What Does the Jatropha K-box Protein Ask of a Small Binder?

The target is a K-box domain-containing protein from Jatropha curcas, possibly one domain of it: MGQNLLPYPLSESWDRVKEAFAPTPRSIIKNYGDIAANCFMKTPEGRSLALENLSGLIQTFQAEKFCELPQLEIQKAIALVDDFRIAGLDVDWLQERLNDMLDAKQLIGQSSTLKERIDKSNQVIKEKKRELQVYEPQLSRFEKK

The binder is a 63-residue miniprotein, and this is its starting sequence: MEKSSSSSDGKEEIREKMRTKFPEYLKKYIIAMNSVEDDGEDEKEEEKAEEDLNEFFQQFLIF

Backbone model:
């Protein structure tokens, strides 16, 4: 809607990206349509570069194991995608995914810290239980008198 | 509005499924990773949970 006034066809913006990054651009179009249809970038070269960066980002992360993906790389990806969202690309779906990934990394870190605290607390409990097993019989000796 | 395409309804369901499944895989990995017992079955379970999460992740970004 309203795209008839653009100086360059939108399919032209995708041609270079589809060639260089297959199959990712096809998957984006299949699942989300033309995410550049209403973007504010006026040239097909600018649109193509954005689509290449997004496709490359997706491919790079897909080639990684999530558990080995550094949190800093997720943060960098969020910043890149936010720049393209501000430019009018329809990337809220990707931004949500990246935020979910960042939350997951933080949760993994928090769970590890909490586990360590629980383990330390259980050790203290065990130590106190051993102390009680010493003290209770000592008190019982006074009751014999 | 896009007329004959029921695929938008099916795609929205797939997207919601993917977002719902990620926490499930994540929970299994966190539980396995934080197991107190350090025997071979715990390590095997952690490796499986990690592999399952990593495999799910390959399609997570695009759906």
């Amino acid at each position: 809607m309203g795209q008839n006034l653009l100086p360059y066809p939108l399919s032209e913006s995708w041609d270079r990206v589809k060639e260089a990054f297959a199959p990712t651009p096809r998957s984006i179009i299949k699942n989300y349509g033309d995410i550049a249809a209403n973007c504010f970038m006026k040239t097909p070269e600018g649109r193509s570069l954005a689509l290449e960066n997004l496709s490359g980002l997706i491919q790079t992360f897909q080639a990684e194991k999530f558990c080995e993906l550094p949190q800093l790389e997720i943060q960098k990806a969020i910043a890149l995608v936010d720049d393209f969202r501000i430019a009018g690309l329809d990337v809220d779906w990707l931004q949500e995914r990246l935020n979910d990934m960042l939350d997951a990394k933080q949760l993994i870190g928090q769970s590890s810290t909490l586990k360590e605290r629980i383990d330390k607390s259980n050790q203290v409990i065990k130590e106190k239980k051993r102390e009680l097993q010493v003290y209770e019989p000592q008190l019982s000796r006074f009751e014999k008198k | 509005m896009e007329k004959s395409s029921s695929s938008s309804d099916g795609k929205e369901e797939i997207r919601e499924k993917m977002r719902t499944k990620f926490p499930e895989y994540l929970k299994k990995y966190i539980i396995a990773m934080n197991s107190v017992e350090d025997d071979g079955e715990d390590e095997k379970e952690e490796e499986k949970a990690e592999e399952d999460l990593n495999e799910f992740f390959q399609q997570f970004l695009i759906f």

Where does the binder sit? It lies across several target helices. The site has greasy patches, including the target's Ile28, Ile58, Phe61, Phe66, Met101 and Ile108, beside charged residues such as Glu96, Arg97, Asp100 and Lys115. The binder meets it with two helices and a short tail at the end of the chain. Everything here is computed: a structure prediction model supplies both the shapes and the interface score behind each outcome, and no assay has tested them. Each variant is compared with the parent sequence, meaning the best design so far.

What's the verdict on R19Y, E50K and F63L, made together? Unfavourable, with weaker predicted binding, so the parent sequence stays as it is. In the parent, the binder's Arg19, on the first helix, forms salt bridges with the target's Glu96 and Asp100. Tyr19 only grazes those two acids. Glu50, on the second helix, rests against the target's Cys67 near Glu68, and Lys50 keeps the Cys67 contact. In the tail, Phe63 leans on Asn31, a contact Leu63 gives up while its backbone still bonds to Tyr32 and Arg97. A likely contributor is the lost charge pairing at position 19, since tyrosine carries no positive charge, but the three substitutions can't be separated.

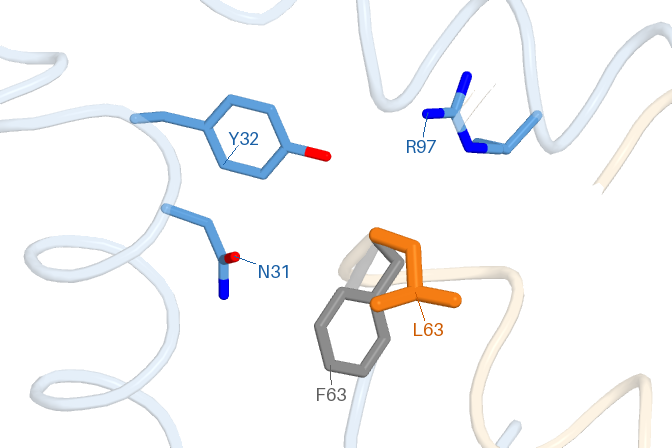
Close-up of F63L near the target's Asn31, Tyr32 and Arg97, with the old side chain in gray, the new one in orange and the target's residues in blue. The close-ups each come from a single predicted structure, whose polar contacts are dashed; some don't hold up in repeat predictions, and the text doesn't count them.

How does the combination of R15S, F22P and I62K look for binding? Poor; predicted binding deteriorates, and none of the three is kept. The binder's Arg15 hydrogen-bonds to the backbone of Asn31 and lies against Tyr32, while Ser15 reaches nothing steadily. Phe22, in the middle of the first helix, sits on Phe66, Asp100, Met101 and Ala104, and Pro22 loses them all. Ile62, near the end of the second helix, nestles against Ser27, Ile28 and Ile58 of the target, whereas Lys62 only brushes Gln62 and Arg97. The whole binder also shifts. Proline tends to disrupt a helix, which may be part of the trouble, though the contacts alone can't divide the blame.

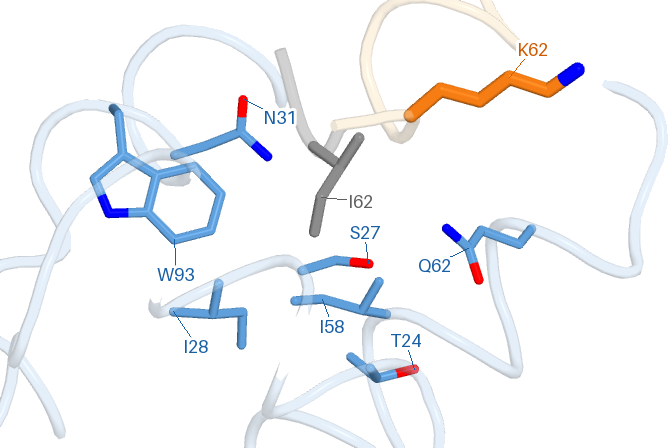
Close-up of I62K, with the target's Thr24, Ser27, Ile28, Asn31, Ile58, Gln62 and Trp93.

True or false: compared with the parent sequence, K11P, Y29F and L61M together change binding to the target very little? False; binding is predicted to deteriorate, and the parent is retained. Lys11, early in the first helix, hydrogen-bonds to the backbone of the target's Lys30. Pro11 touches Asn31 and Tyr32 but loses that bond. Phe29 holds the same neighbours as Tyr29, namely Cys67 and Ile108. On the second helix, Met61 keeps Leu61's contacts with Phe61 and Met101 and trades Leu94 for Gln62. The missing Lys11 bond is a plausible cause, as proline's side chain can't form one, but it isn't isolated here.

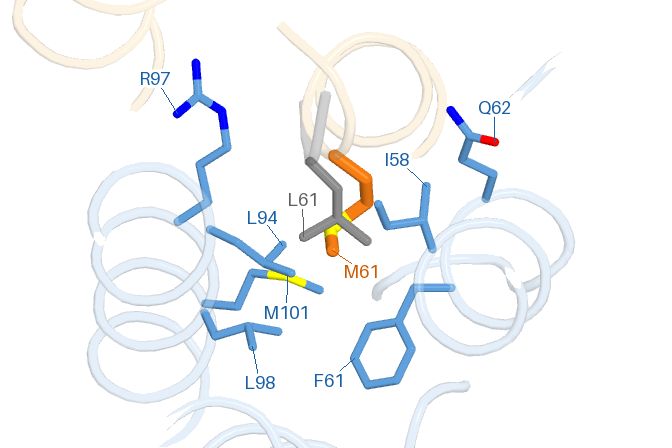
Close-up of L61M, with the target's Ile58, Phe61, Gln62, Leu94, Arg97, Leu98 and Met101.

Would you expect I30Y, Q58N and F63L, taken together, to loosen this binder's hold on the target? Yes, the model has it loosening by a wide margin, and the parent sequence stands. Before the change, the binder's Ile30 lies against the target's Leu107 and Ile108, Gln58 bonds through its backbone to Gln62, and Phe63 covers Asn31 while its backbone bonds to Tyr32 and Arg97. Afterwards the model can't place the binder reliably, so there are no new contacts to interpret. Tyrosine is bulkier and more polar than isoleucine, which may suit the greasy spot at position 30 badly, but any of the three could be responsible.

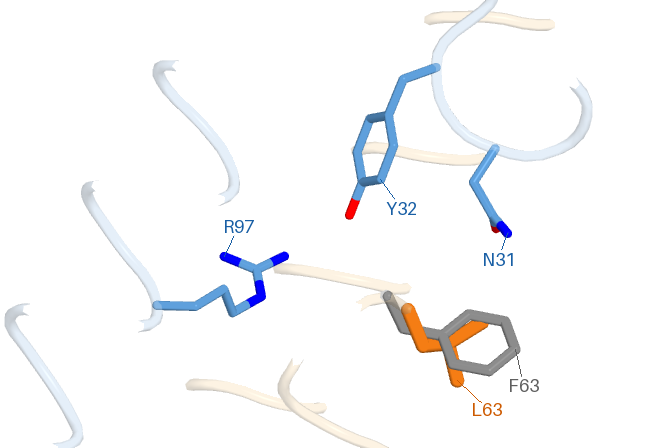
Close-up of F63L, with the target's Asn31, Tyr32 and Arg97.

What's the verdict on R15N, I30W and L61V as a set? Unfavourable, with far weaker predicted binding, and nothing is carried forward. In the parent, Arg15 bonds to the backbone of Asn31, Ile30 rests on Leu107 and Ile108, and Leu61 fills a space beside the target's Phe61, Leu94 and Met101. Once more the prediction settles on no trustworthy arrangement. Asparagine is shorter and uncharged, tryptophan is much larger than isoleucine, and valine is smaller than leucine. Any of these mismatches could matter, and the variant doesn't say which does.

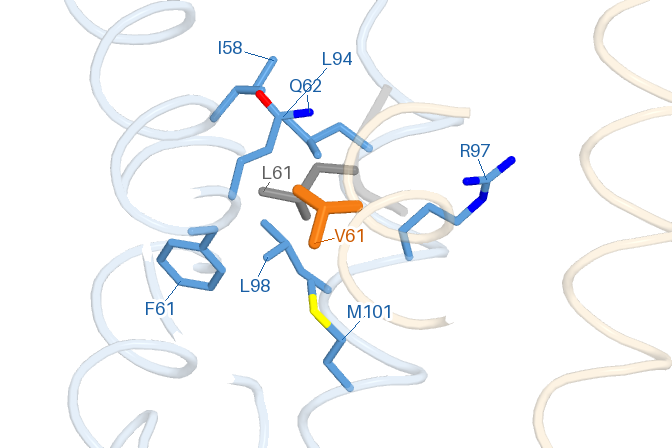
Close-up of L61V, with the target's Ile58, Phe61, Gln62, Leu94, Arg97, Leu98 and Met101.

How does the trio S4D, Q58R and F60Y look for binding? Promising: predicted binding improves, and all three substitutions join the parent sequence. Residue 4 lies in the loose leading segment and touches nothing steadily before or after. On the second helix, Arg58 keeps the backbone bond to the target's Gln62 and adds a side-chain hydrogen bond to that residue's backbone. Tyr60 keeps Phe60's backbone bond to Arg97 and its contact with that residue, gives up Met101, and gains a hydrogen bond to Asp100. The added polar bonds probably help, since tyrosine's hydroxyl can pair with an acid where phenylalanine cannot, but the gain belongs to the set.

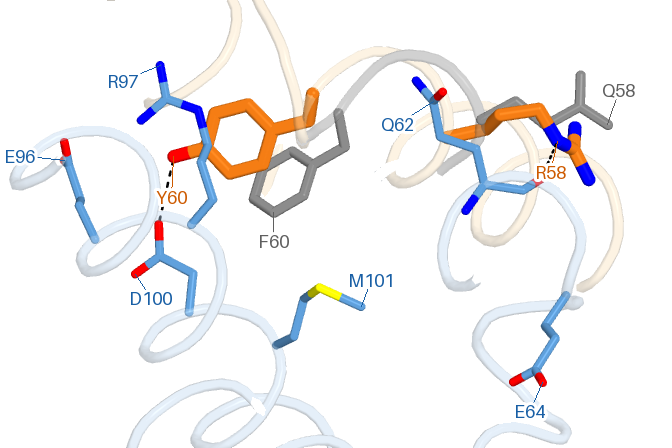
Close-up of F60Y and Q58R, with the target's Gln62, Glu64, Glu96, Arg97, Asp100 and Met101.

True or false: compared with this new parent sequence, K11Y, Y29D and Y60W together change binding to the target very little? False; binding is predicted to deteriorate badly, and the parent is unchanged. Lys11 had its bond to the backbone of Lys30, Tyr29 its contacts with Cys67 and Ile108, and Tyr60 its hydrogen bond to Asp100 along with its hold on Arg97. No dependable pose emerges for the variant, so the new side chains can't be read. Y29D puts a negative charge where an aromatic ring met greasy Ile108, a likely misfit, though the other two changes may share the blame.

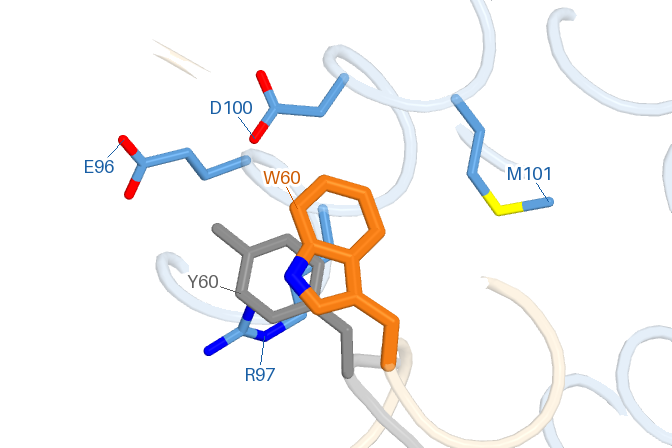
Close-up of Y60W, with the target's Glu96, Arg97, Asp100 and Met101.

Would you expect I62F, on its own, to loosen this binder's hold on the target? Yes, it is predicted to loosen, and Ile62 stays. In the parent, the binder's Ile62 sits against Ser27, Ile28 and Ile58, and its backbone bonds to Asn31. Phe62 keeps Ser27, picks up Gln62, and loses both of the target's isoleucines and the backbone bond. Lys11 also lets go of Lys30. Greasiness alone evidently isn't enough; the larger, flat ring probably fits this pocket less well than isoleucine.

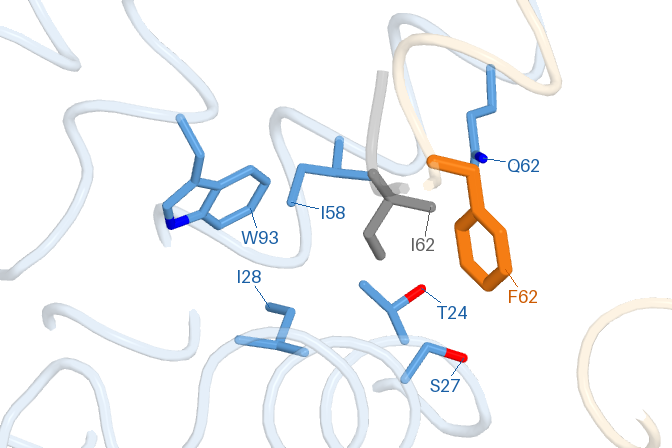
Close-up of I62F, with the target's Thr24, Ser27, Ile28, Ile58, Gln62 and Trp93.

What's the verdict on R19K, I62Y and F63L combined? Unfavourable, with far weaker binding predicted, so the parent remains. Lys19 keeps the positive charge but makes no steady contact, where Arg19 had a salt bridge with Glu96. Tyr62 touches only the target's Gln62, abandoning Ser27, Ile28 and Ile58. Leu63 merely skims Asn31, Tyr32 and Arg97, and nearby Arg15 loses its bonds to Asn31 and Tyr32. The bulky, more polar tyrosine is a probable offender in a greasy pocket, but the contacts fail in several places at once.

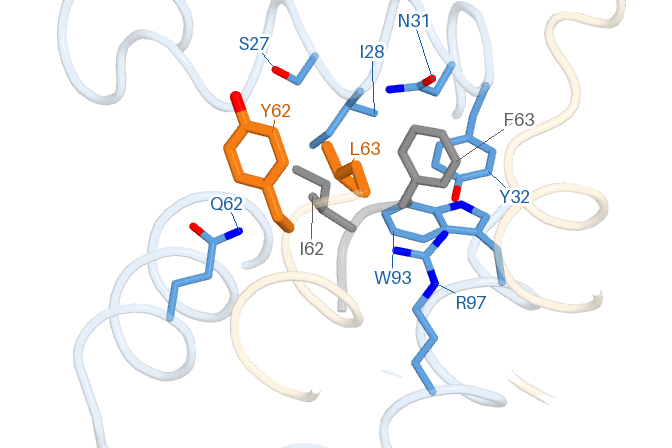
Close-up of I62Y and F63L, with the target's Ser27, Ile28, Asn31, Tyr32, Gln62, Trp93 and Arg97.

How does M33R look for binding? Unremarkable, with predicted binding about unchanged, and the parent keeps Met33. This residue, late in the first helix, has no steady contact in the current parent. Arg33 merely grazes the target's Ile108 and Ser112. With little lost and little gained, a flat result is what one would expect.

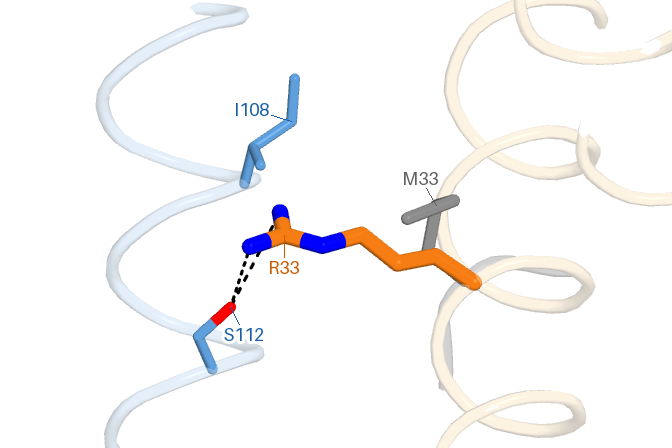
Close-up of M33R, with the target's Ile108 and Ser112.

True or false: compared with the parent sequence, F22M, N34S and L61F together change binding to the target very little? True, according to the model, and the parent is kept. Met22 retains Asp100 but loses Ala104. Ser34 still touches Lys115 but gives up Asn34's hydrogen bond to Ser111. The binder's Phe61 keeps Leu61's contacts with the target's Ile58, Phe61 and Leu94 and adds Arg97, Leu98 and Met101. The binder shifts, too: Arg19 gains a salt bridge with Asp100, while Lys11 and Arg15 lose their bonds to the target's backbone. Gains and losses may cancel, so no single substitution here can be called harmless.

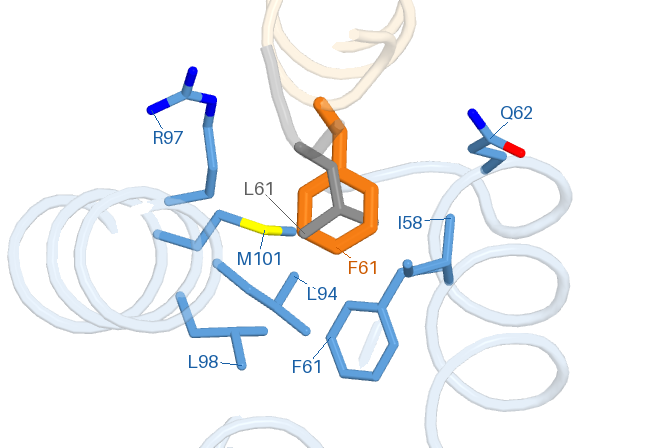
Close-up of L61F, with the target's Ile58, Phe61, Gln62, Leu94, Arg97, Leu98 and Met101.

Would you expect S35D to loosen this binder's hold on the target? No, the hold is predicted to be about unchanged, and Ser35 stays in the parent. It sits in the loop after the first helix and only skims the target's Lys115. Asp35 has no steady contact at all, despite a charge opposite to lysine's. The position seems too far out to matter much.

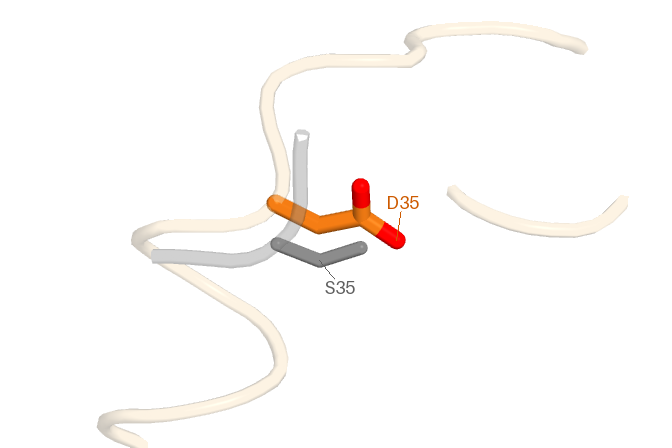
Close-up of S35D, with no target residue close enough to be drawn.

What's the verdict on Y60D? Unfavourable, with far weaker predicted binding, and Tyr60 is kept. That tyrosine touches Arg97 and Asp100 and hydrogen-bonds to the latter. With Asp60 the model finds no reliable pose, so the new contacts are unknown. A likely reason is that aspartate loses the aromatic ring and sets a negative charge near the target's own Asp100. This substitution stands alone, so the predicted drop is its own.

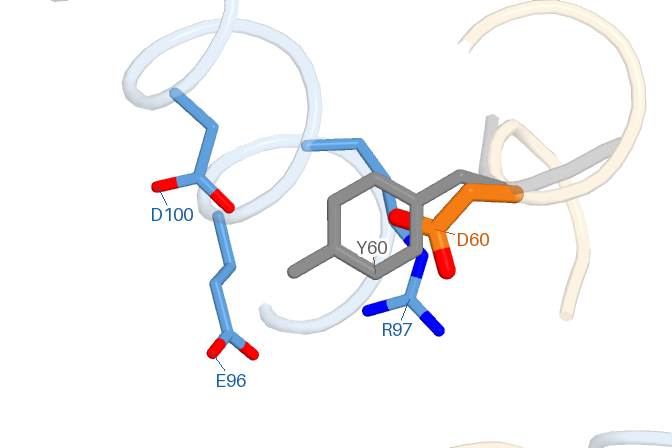
Close-up of Y60D, with the target's Glu96, Arg97 and Asp100.

How does F63D look for binding? Poor; binding is predicted to deteriorate sharply, and the parent holds on to Phe63. In the parent this last residue bonds through its backbone to Tyr32. Asp63 keeps that bond and adds one to Arg97, yet Arg15 loses its contacts with Asn31 and Tyr32. One possibility is that a negative charge at the tail unsettles its surroundings; the extra backbone bond clearly doesn't make up for it.

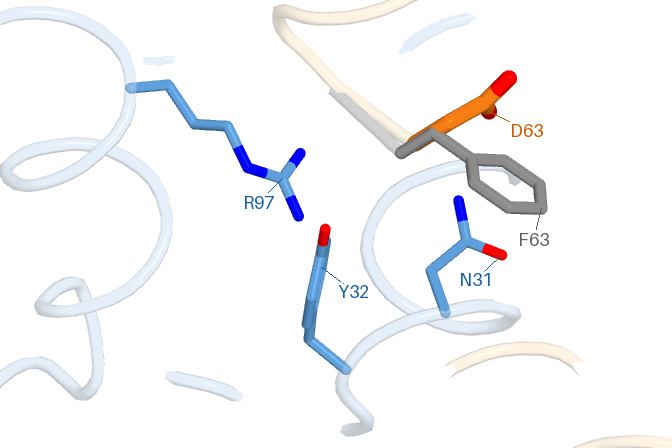
Close-up of F63D, with the target's Asn31, Tyr32 and Arg97.

True or false: compared with the parent sequence, F63V changes binding to the target very little? False; predicted binding improves, and Val63 enters the parent sequence. The backbone bond to Tyr32 remains and one to Arg97 appears, while Leu61 loses touch with the target's Phe61. Asp63 made the same two backbone bonds and fared far worse, so they can't explain the gain by themselves. Valine's small, uncharged side chain may simply suit the tail better, but the contacts leave the matter open.

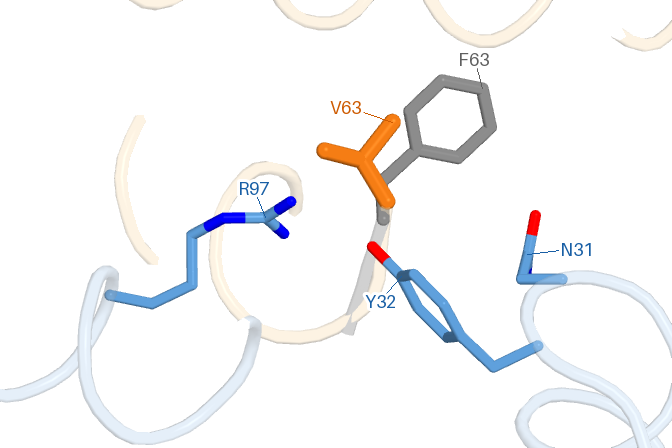
Close-up of F63V, with the target's Asn31, Tyr32 and Arg97.

Would you expect F22H to loosen this binder's hold on the target? Yes, it is predicted to loosen, and the parent keeps Phe22. Phenylalanine rests on Asp100 and Ala104 from the first helix, and His22 scarcely reaches either. Histidine is more polar, which probably makes it a poorer partner for Ala104.

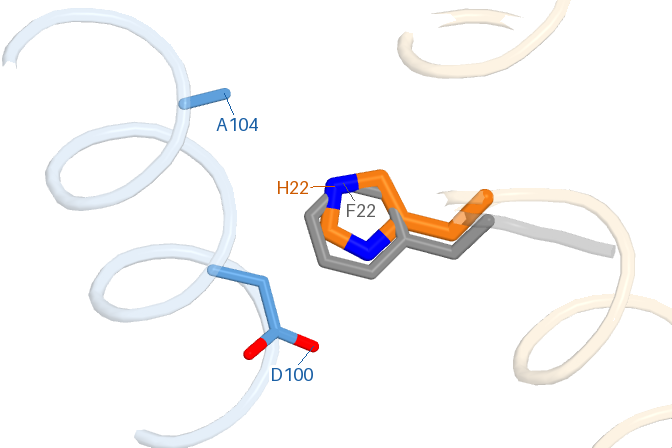
Close-up of F22H, with the target's Asp100 and Ala104.

Which design finishes as the overall best? It is the starting sequence with S4D, Q58R, F60Y and F63V, predicted to bind far better than the start: MEKDSSSSDGKEEIREKMRTKFPEYLKKYIIAMNSVEDDGEDEKEEEKAEEDLNEFFRQYLIV

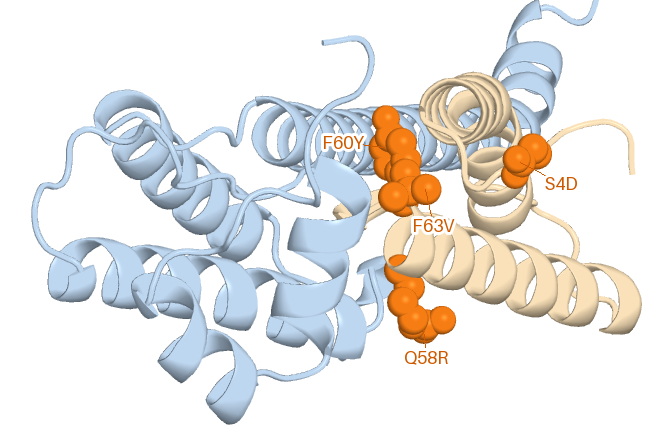
The whole final complex, with the target in pale blue, the binder in pale orange, and the side chains that differ from the start as orange spheres.

So what does this target want from a binder? The predictions favour a compact, greasy side chain at position 62, against the target's Ser27, Ile28 and Ile58. Isoleucine serves; phenylalanine alone weakens the design, and lysine and tyrosine appear only in weaker combinations. Position 60 favours tyrosine, which can touch Arg97 and hydrogen-bond to Asp100, and aspartate is one to avoid. Position 22 favours phenylalanine over histidine, while methionine is tolerated within one mixed set.

At the tail, position 63 favours valine over phenylalanine and disfavours aspartate. Leucine appears only in losing combinations, so its own effect is unknown. Arginine at 19, facing Glu96, and at 15, near Asn31 and Tyr32, looks worth keeping, as does isoleucine at 30 against Leu107 and Ile108, though their replacements were only ever tried in company. Arginine at 58 is promising, but it too arrived as part of a set. Positions 33 and 35 carry little of the interface and leave room for change. Above all, the predictions advise against placing a negative charge at 60 or 63, or giving up the greasy side chains at 22 and 62 for more polar ones.